The target is a NIPSNAP family protein from Hyphomicrobiales. Its site spans a helical surface and the neighboring strands and loops, and the binder is a 63-residue minibinder.

Target sequence: MFVEQRTYTFRPGTMARWLKKYEADGLDLQKKHLGRPLGFFTTEFGNLHQVILMWGFDSLDDRDRRRAAMNADPAWQKYMSEIWEMGAIETQENRILKPTAFSPPLP

Starting binder sequence: LYYERNRPEIERAAREAAAEVEEQGYPGDAVVALANRLVREFPGLDWEDAWWVVVQAVRARQR

Predicted complex (target, then binder):
Amino acid sequence: MFVEQRTYTFRPGTMARWLKKYEADGLDLQKKHLGRPLGFFTTEFGNLHQVILMWGFDSLDDRDRRRAAMNADPAWQKYMSEIWEMGAIETQENRILKPTAFSPPLP
Amino acid sequence: LYYERNRPEIERAAREAAAEVEEQGYPGDAVVALANRLVREFPGLDWEDAWWVVVQAVRARQR
């Protein structure tokens, strides 16, 4: 089991618009292809203007297959073109995590 | 790991591709096309990583 944590940092004043767009047009596409959402968060304190998305995969091969299918979906590519036009994302970071033996079971 | 191991080559290719099409501009479908081009050139590269590196290359030319 691996967890992919993707963190977006947004330009000031843009995060709410991105969240609305994601919920309306991106979220169901990602759920369709990636299948296992673990959580979607904003930062409350610390580094503000961040959204954190967490997805579970059975293996790194499972991740690669699922992301390849999503990226071949024309609807996902159209969504990403619209995200470019919005211009909201300042930076992004990606981490692949492995649960410790004492982690609670993941769904 | 593929992007990190091949970062200089991938970033150079993104800069060159962005430069080649600059007169046409960078609407969203052009940025997607550049990302698609990059994954064809680098088959081990995740498409979302390609998209992000293209975004960075395009931003560098717009400034």
């Amino acid at each position: 089991m691996f967890v992919e944590q993707r963190t977006y940092t947004f330009r000031p004043g843009t995060m709410a618009r991105w969240l609305k767009k994601y919920e309306a047009d991106g979220l169901d596409l990602q759920k369709k292809h990636l299948g296992r959402p673990l959580g979607f968060f904003t930062t409350e304190f610390g580094n503000l203007h961040q959204v954190i998305l967490m997805w579970g995969f059975d293996s790194l091969d499972d991740r690669d297959r699922r992301r390849a299918a999503m990226n071949a979906d024309p609807a996902w590519q159209k969504y990403m073109s619209e995200i470019w036009e919005m211009g909201a994302i300042e930076t992004q970071e990606n981490r692949i995590l492995k649960p410790t033996a004492f982690s609670p079971p993941l769904p | 790991l593929y992007y990190e191991r091949n970062r200089p080559e991938i970033e150079r290719a993104a800069r060159e591709a962005a430069a080649e099409v600059e007169e046409q501009g960078y609407p969203g479908d052009a940025v997607v096309a550049l990302a698609n081009r990059l994954v064809r050139e680098f088959p081990g590269l995740d498409w979302e990583d390609a998209w992000w590196v293209v975004v960075q290359a395009v931003r560098a030319r717009q400034r």

On the target, the helices present Arg63, Arg67 and a largely nonpolar patch formed by Met80, Ile83 and Trp84, while Arg6, Arg11 and Ile89 lie in the strands and loops. The binder approaches mainly with helices 2 and 3. All structures and outcomes here are computed, not measured. Each design is compared with the baseline, the best binder up to that point, and every swap is in the binder.

## Design 1: V55M

Val55, in binder helix 3, rests against target Trp84. The V55M substitution reduces predicted affinity. Methionine still touches Trp84, but the hydrogen bond from binder Asn36 to target Gln77 disappears. The longer, more flexible chain may fit less neatly than valine. The swap is dropped.

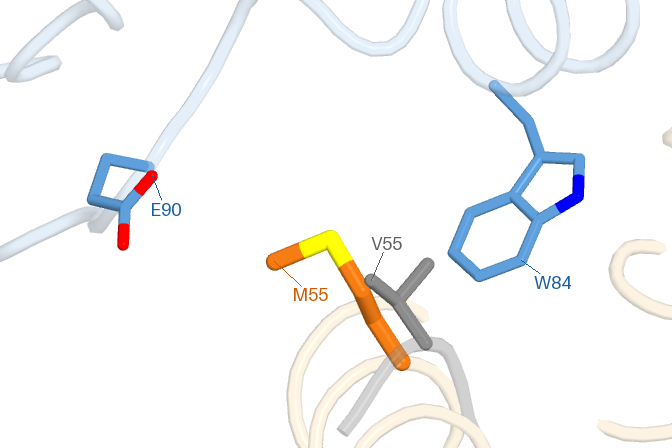
V55M near target Trp84 and Glu90, with the old side chain in gray, the new one in orange and target residues in blue. Throughout, dashed lines are the polar contacts of just the one model drawn; the text goes by what most predictions agree on, which may be fewer bonds.

## Design 2: R59E

Arg59, in binder helix 3, hydrogen-bonds to the target backbone at Ile89 and Glu90, close to the like charge of target Arg11. In the model, R59E appears to compromise binding. Glutamate forms a salt bridge with Arg11 and touches Trp84, but cannot donate the backbone bonds, and several contacts elsewhere lapse. Those bonds probably matter more than relieving the repulsion, and arginine stays.

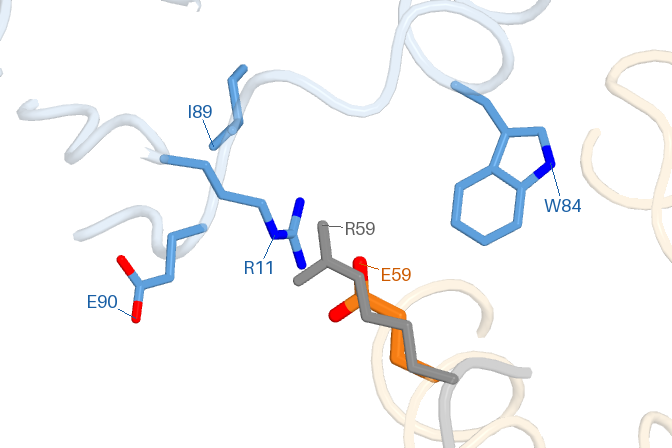
R59E with target Arg11, Trp84, Ile89 and Glu90.

## Design 3: R59K

This swap keeps the positive charge while removing the group that bonds to target Ile89 and Glu90. With R59K, predicted binding suffers. Lysine touches Trp84 and holds the Ile89 backbone bond, but not the one to Glu90. Arginine's broad guanidinium group seems better able to span the adjacent carbonyls, so lysine is not adopted.

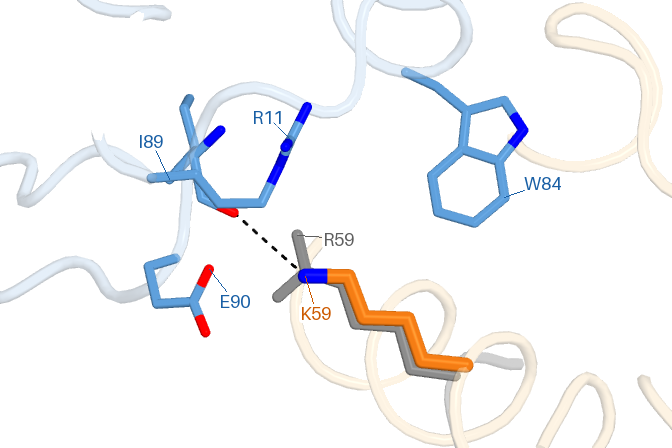
R59K with target Arg11, Trp84, Ile89 and Glu90.

## Design 4: W52I

Trp52, in binder helix 3, lies along the target from Ile89 to Gln92. If W52I is made, the baseline is expected to be by far the better binder. The variant has no reliably modelled placement on the target, so its contacts cannot be read. Isoleucine is plausibly too small to replace the flat indole ring, and the swap is discarded.

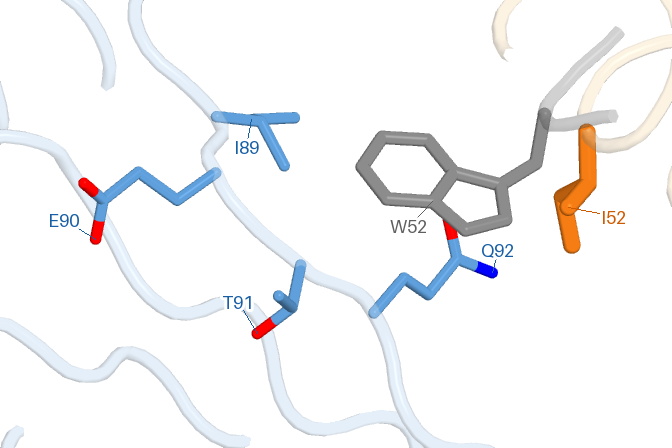
W52I beside target Ile89, Glu90, Thr91 and Gln92.

## Design 5: P27L and E48F

Binder Pro27, in a loop, only grazes target Trp84 and Glu85, while Glu48, in helix 3, forms salt bridges with target Arg6 and Arg67. Together, P27L and E48F amount to a predicted loss for binding. Leu27 remains peripheral, and Phe48 contacts Arg6, Met80 and Gln92 in place of the bridges. Binder Asp29 gains a hydrogen bond to target Ser81, but binder Asp46 loses its bridge to target Arg63. Neither swap can be singled out, and both are dropped.

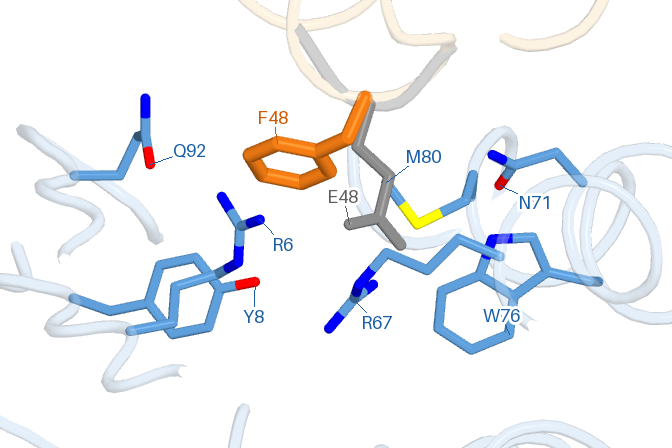
E48F among target Arg6, Arg67, Met80 and Gln92.

## Design 6: E48I

Binder Glu48, which pairs with target Arg6 and Arg67, is now replaced alone. Following E48I, the target is predicted to be bound better than by the baseline. Isoleucine stays against Arg6 without any salt bridge, and binder Trp51 and Trp52 lose touch with target Ile83 and Glu90, respectively. The contacts do not explain the gain, though a nonpolar group may be cheaper to bury here than a carboxylate. E48I enters the baseline.

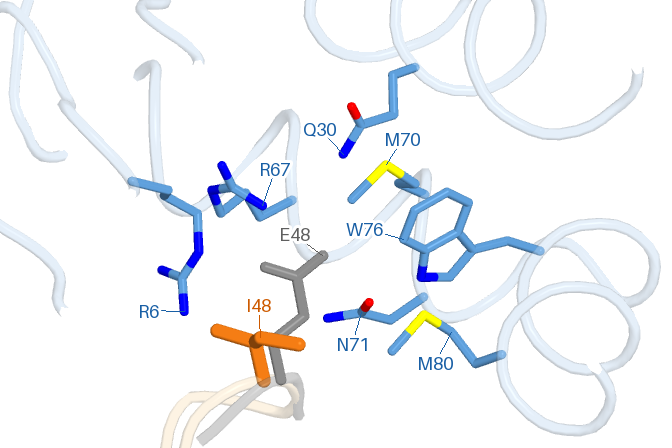
E48I among target Arg6, Arg67, Asn71 and Met80.

## Design 7: R59Y

Binder Arg59 still bonds to the target backbone at Ile89 and Glu90. The R59Y substitution sharply reduces predicted affinity. Tyrosine hydrogen-bonds to Arg11 and the Ile89 backbone and touches Trp84, and packing increases elsewhere. The Glu90 bond is again missing, which may contribute but does not explain the size of the drop. Arginine is retained.

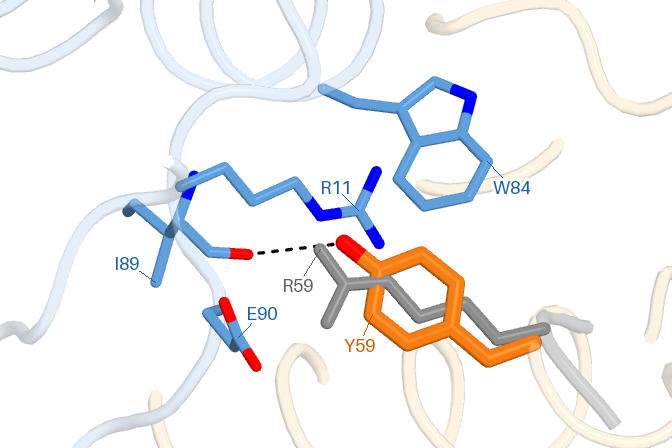
R59Y with target Arg11, Trp84, Ile89 and Glu90.

## Design 8: W52Y

In the current baseline, binder Trp52 contacts target Ile89 and Gln92. By the calculations, W52Y appears to compromise binding severely. Tyrosine keeps those partners and adds target Tyr8, while the bond from binder Asn36 to target Gln77 is lost. Since isoleucine also fares badly, the site probably needs the size and shape of tryptophan, which stays.

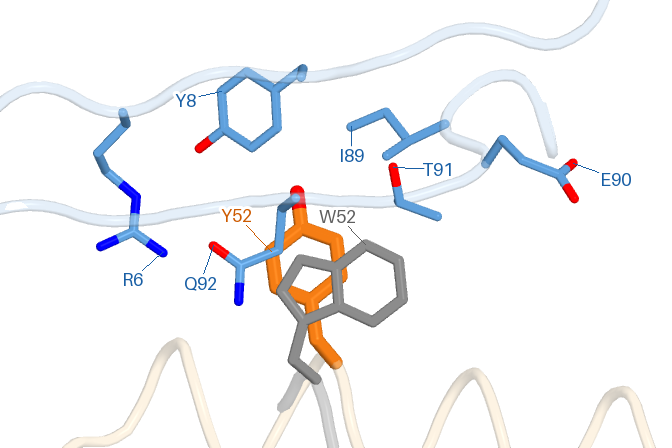
W52Y near target Tyr8, Ile89 and Gln92.

## Design 9: D46W

Asp46, in the loop before binder helix 3, forms a salt bridge with target Arg63. With D46W, modelled binding suffers greatly. Tryptophan leans against Arg63 and Ile96, and nearby binder residues add contacts, but the bridge is gone. A small acid likely suits this arginine-rich edge better than a bulky ring, and it may also cap the helix. The swap is set aside.

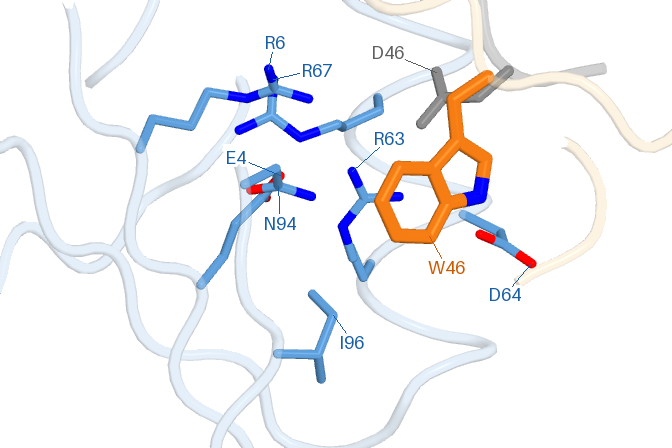
D46W near target Arg63, Arg67 and Ile96.

## Design 10: P27S and W47F

Binder Pro27 sits at the fringe of target Trp84 and Glu85, and Trp47, early in helix 3, contacts target Asn71 and Met80. With P27S and W47F in place, the baseline is expected to be outperformed. Both positions keep their partners, while binder Val32 and Ile48 now reach Met80 and binder Trp51 regains target Ile83. The smaller ring may let the helices settle closer, or serine may relax the loop, but the effects are not separated. Both swaps are carried forward.

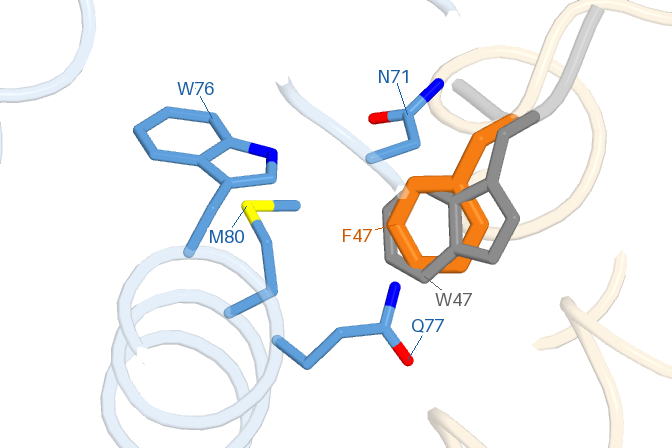
W47F with target Asn71, Trp76, Gln77 and Met80.

## Design 11: V32I

Val32, in binder helix 2, nestles against target Gln77, Met80 and Ser81. V32I registers as a large predicted loss for binding. Isoleucine has the same partners, but binder Phe47 loses contact with Met80. The extra carbon probably crowds a closely fitted junction, so valine remains.

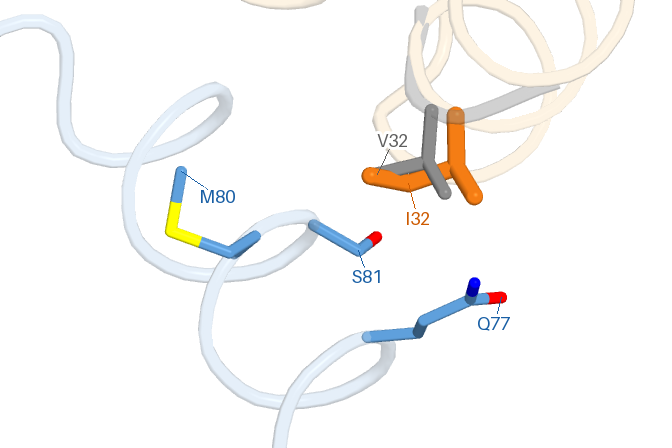
V32I against target Gln77, Met80 and Ser81.

## Design 12: G28F and D29A

At the start of binder helix 2, the Gly28 backbone hydrogen-bonds to target Glu85, and Asp29 bonds to target Ser81 through its backbone and side chain. Following G28F and D29A, the target is predicted to be bound far worse than by the baseline. The model settles on no dependable arrangement of the complex. Phenylalanine may obstruct the close backbone approach, and alanine cannot make the side-chain bond, so either could be responsible. Neither is kept.

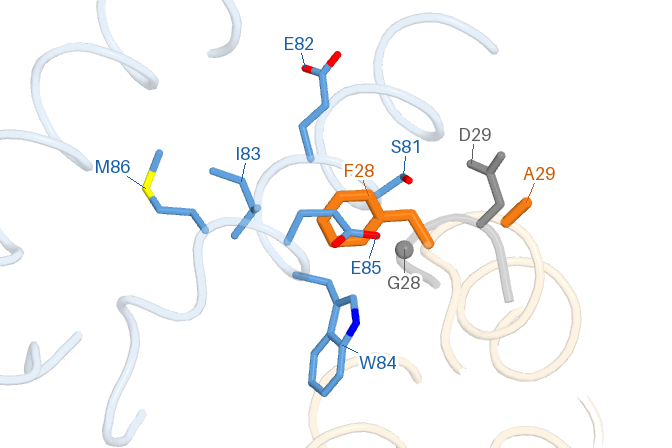
G28F and D29A, laid onto the earlier design's pose, beside target Ser81, Trp84 and Glu85.

## Design 13: V31I

Val31, in binder helix 2, touches target Trp84. The V31I substitution enhances predicted affinity. Isoleucine keeps that contact, while binder Trp52 exchanges target Thr91 for Tyr8. The added carbon likely fills space beside the Trp84 ring, in contrast to the same swap one residue along. V31I joins the baseline.

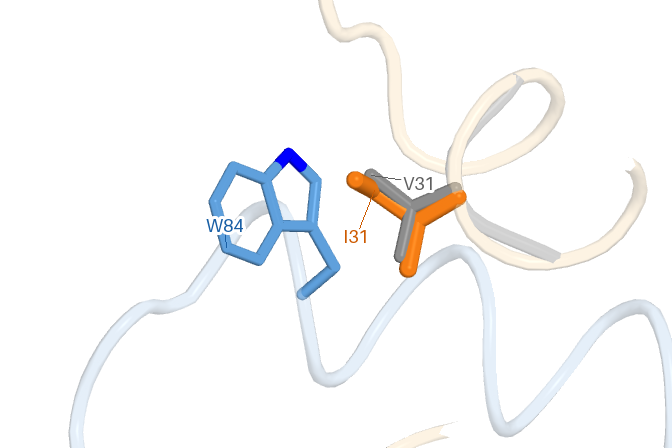
V31I against target Trp84.

## Design 14: W51A

Trp51, in binder helix 3, covers target Met80, Ile83 and Trp84. In the computed complex, W51A appears to weaken binding greatly. Alanine reaches only Trp84, and the surrounding contacts rearrange, with binder Asp46 switching from target Arg63 to Arg67 and binder Asp49 pairing with target Arg6. These salt bridges seem unable to offset a cavity in the nonpolar center, and tryptophan is kept.

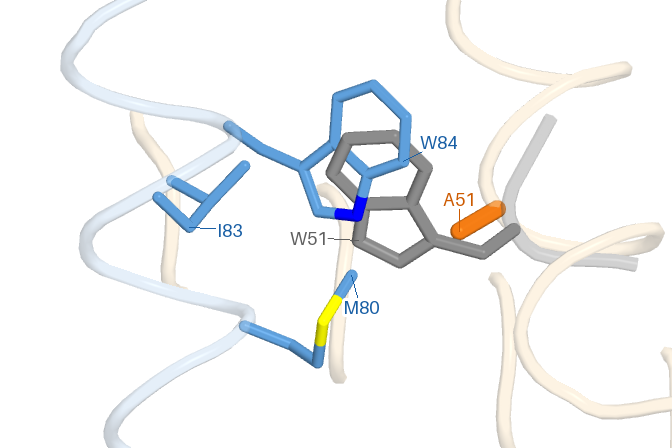
W51A facing target Met80, Ile83 and Trp84.

## Design 15: G28N and I31L

Binder Gly28 makes its backbone bond to target Glu85, and Ile31 lies against target Trp84. Under G28N and I31L, predicted binding suffers heavily. No trustworthy bound structure emerges. As in design 12, glycine has gained a side chain, suggesting that space here is limited, although leucine's different branching could also be the cause. Both swaps are dropped.

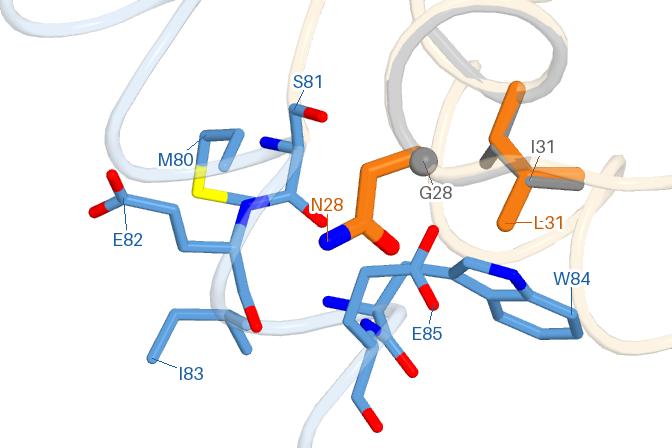
G28N and I31L, laid onto the earlier design's pose, beside target Ser81, Trp84 and Glu85.

## Design 16: E23R

Glu23, in binder helix 1, has no lasting contact with the target. If E23R is made, the baseline is expected to remain the better binder. Arginine finds no steady partner either, so the contacts leave the loss unexplained. Added positive charge may be unfavorable opposite an arginine-rich site, and glutamate stays.

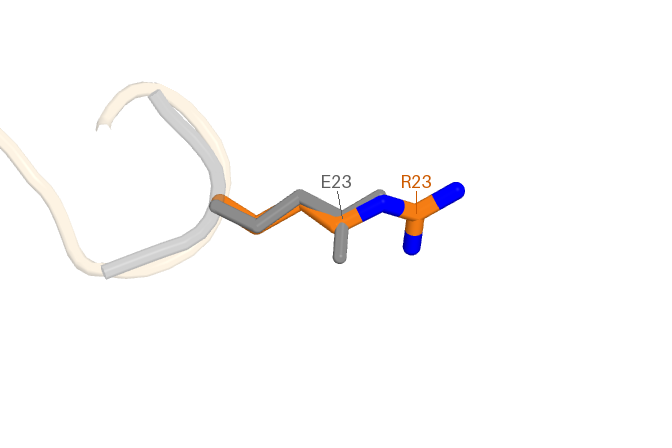
E23R, with no target residue close enough to be drawn.

## Design 17: A18V

Ala18, also in binder helix 1, makes no persistent target contact. A18V is essentially neutral for predicted binding. Valine likewise stays clear of the target, which probably accounts for the tolerance. The baseline keeps alanine.

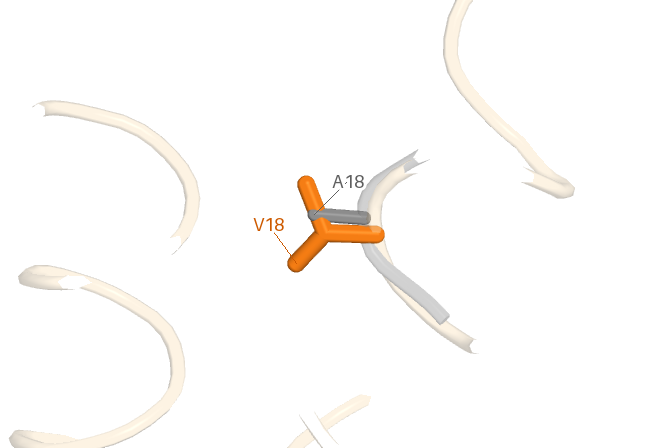
A18V, with no target residue close enough to be drawn.

## Design 18: R59H

Binder Arg59 continues to bond to the target backbone at Ile89 and Glu90, next to Arg11. Following R59H, the target is predicted to be bound worse than by the baseline. Histidine touches Trp84 but makes neither backbone bond, presumably because it is too short. The swap is not adopted.

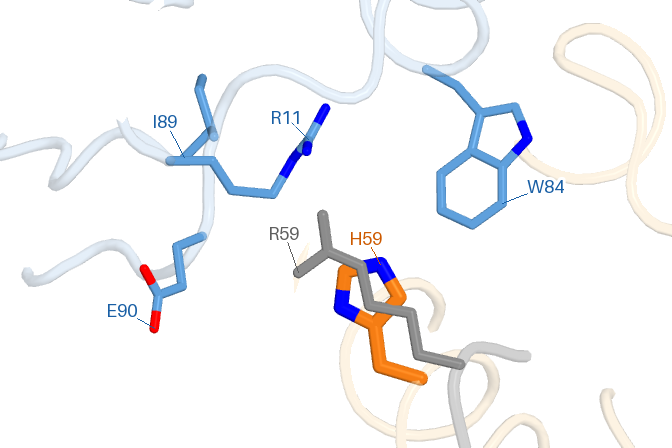
R59H with target Arg11, Trp84, Ile89 and Glu90.

## The resulting binder

The best overall is design 13, which carries P27S, V31I, W47F and E48I. It is predicted to bind far better than the starting binder, with a confidently modelled interface.

Final binder sequence: LYYERNRPEIERAAREAAAEVEEQGYSGDAIVALANRLVREFPGLDFIDAWWVVVQAVRARQR

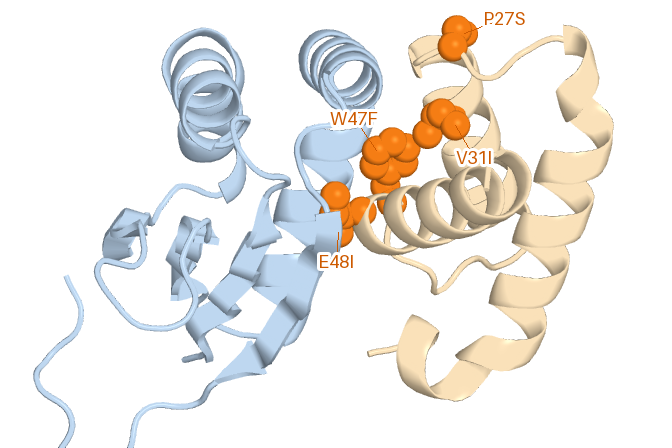
The whole final complex, with the target in pale blue, the binder in pale orange and side chains that differ from the start as orange spheres.

## What the target wants

The predictions favor a closely fitted nonpolar center. Binder Trp51 covers target Met80, Ile83 and Trp84, while binder Ile31, Val55 and Val58 surround Trp84, and binder Trp52 lies against target Tyr8, Ile89 and Gln92. Size needs tuning at each binder position: isoleucine is preferred at 31, valine at 32 and 55, and tryptophan at 51 and 52. Isoleucine outperforms glutamate at 48 despite the lost salt bridges. Phe47, beside target Asn71 and Met80, is supported only in combination with Ser27.

Around this center, the predictions favor keeping binder Asp46 opposite target Arg63, and binder Arg59 on the target backbone at Ile89 and Glu90. None of the replacements for Arg59 keeps the Glu90 bond, and all rank lower. Binder Gly28 and Asp29, facing target Glu85 and Ser81, are best left alone, although they were changed only in paired swaps.

The changes to avoid, by these predictions, are shrinking the central tryptophans, enlarging the valines at 32 and 55, placing arginine at 23, and trading the polar anchors at 46 and 59 for extra packing. Neither more contacts nor a new salt bridge is enough to signal a better design.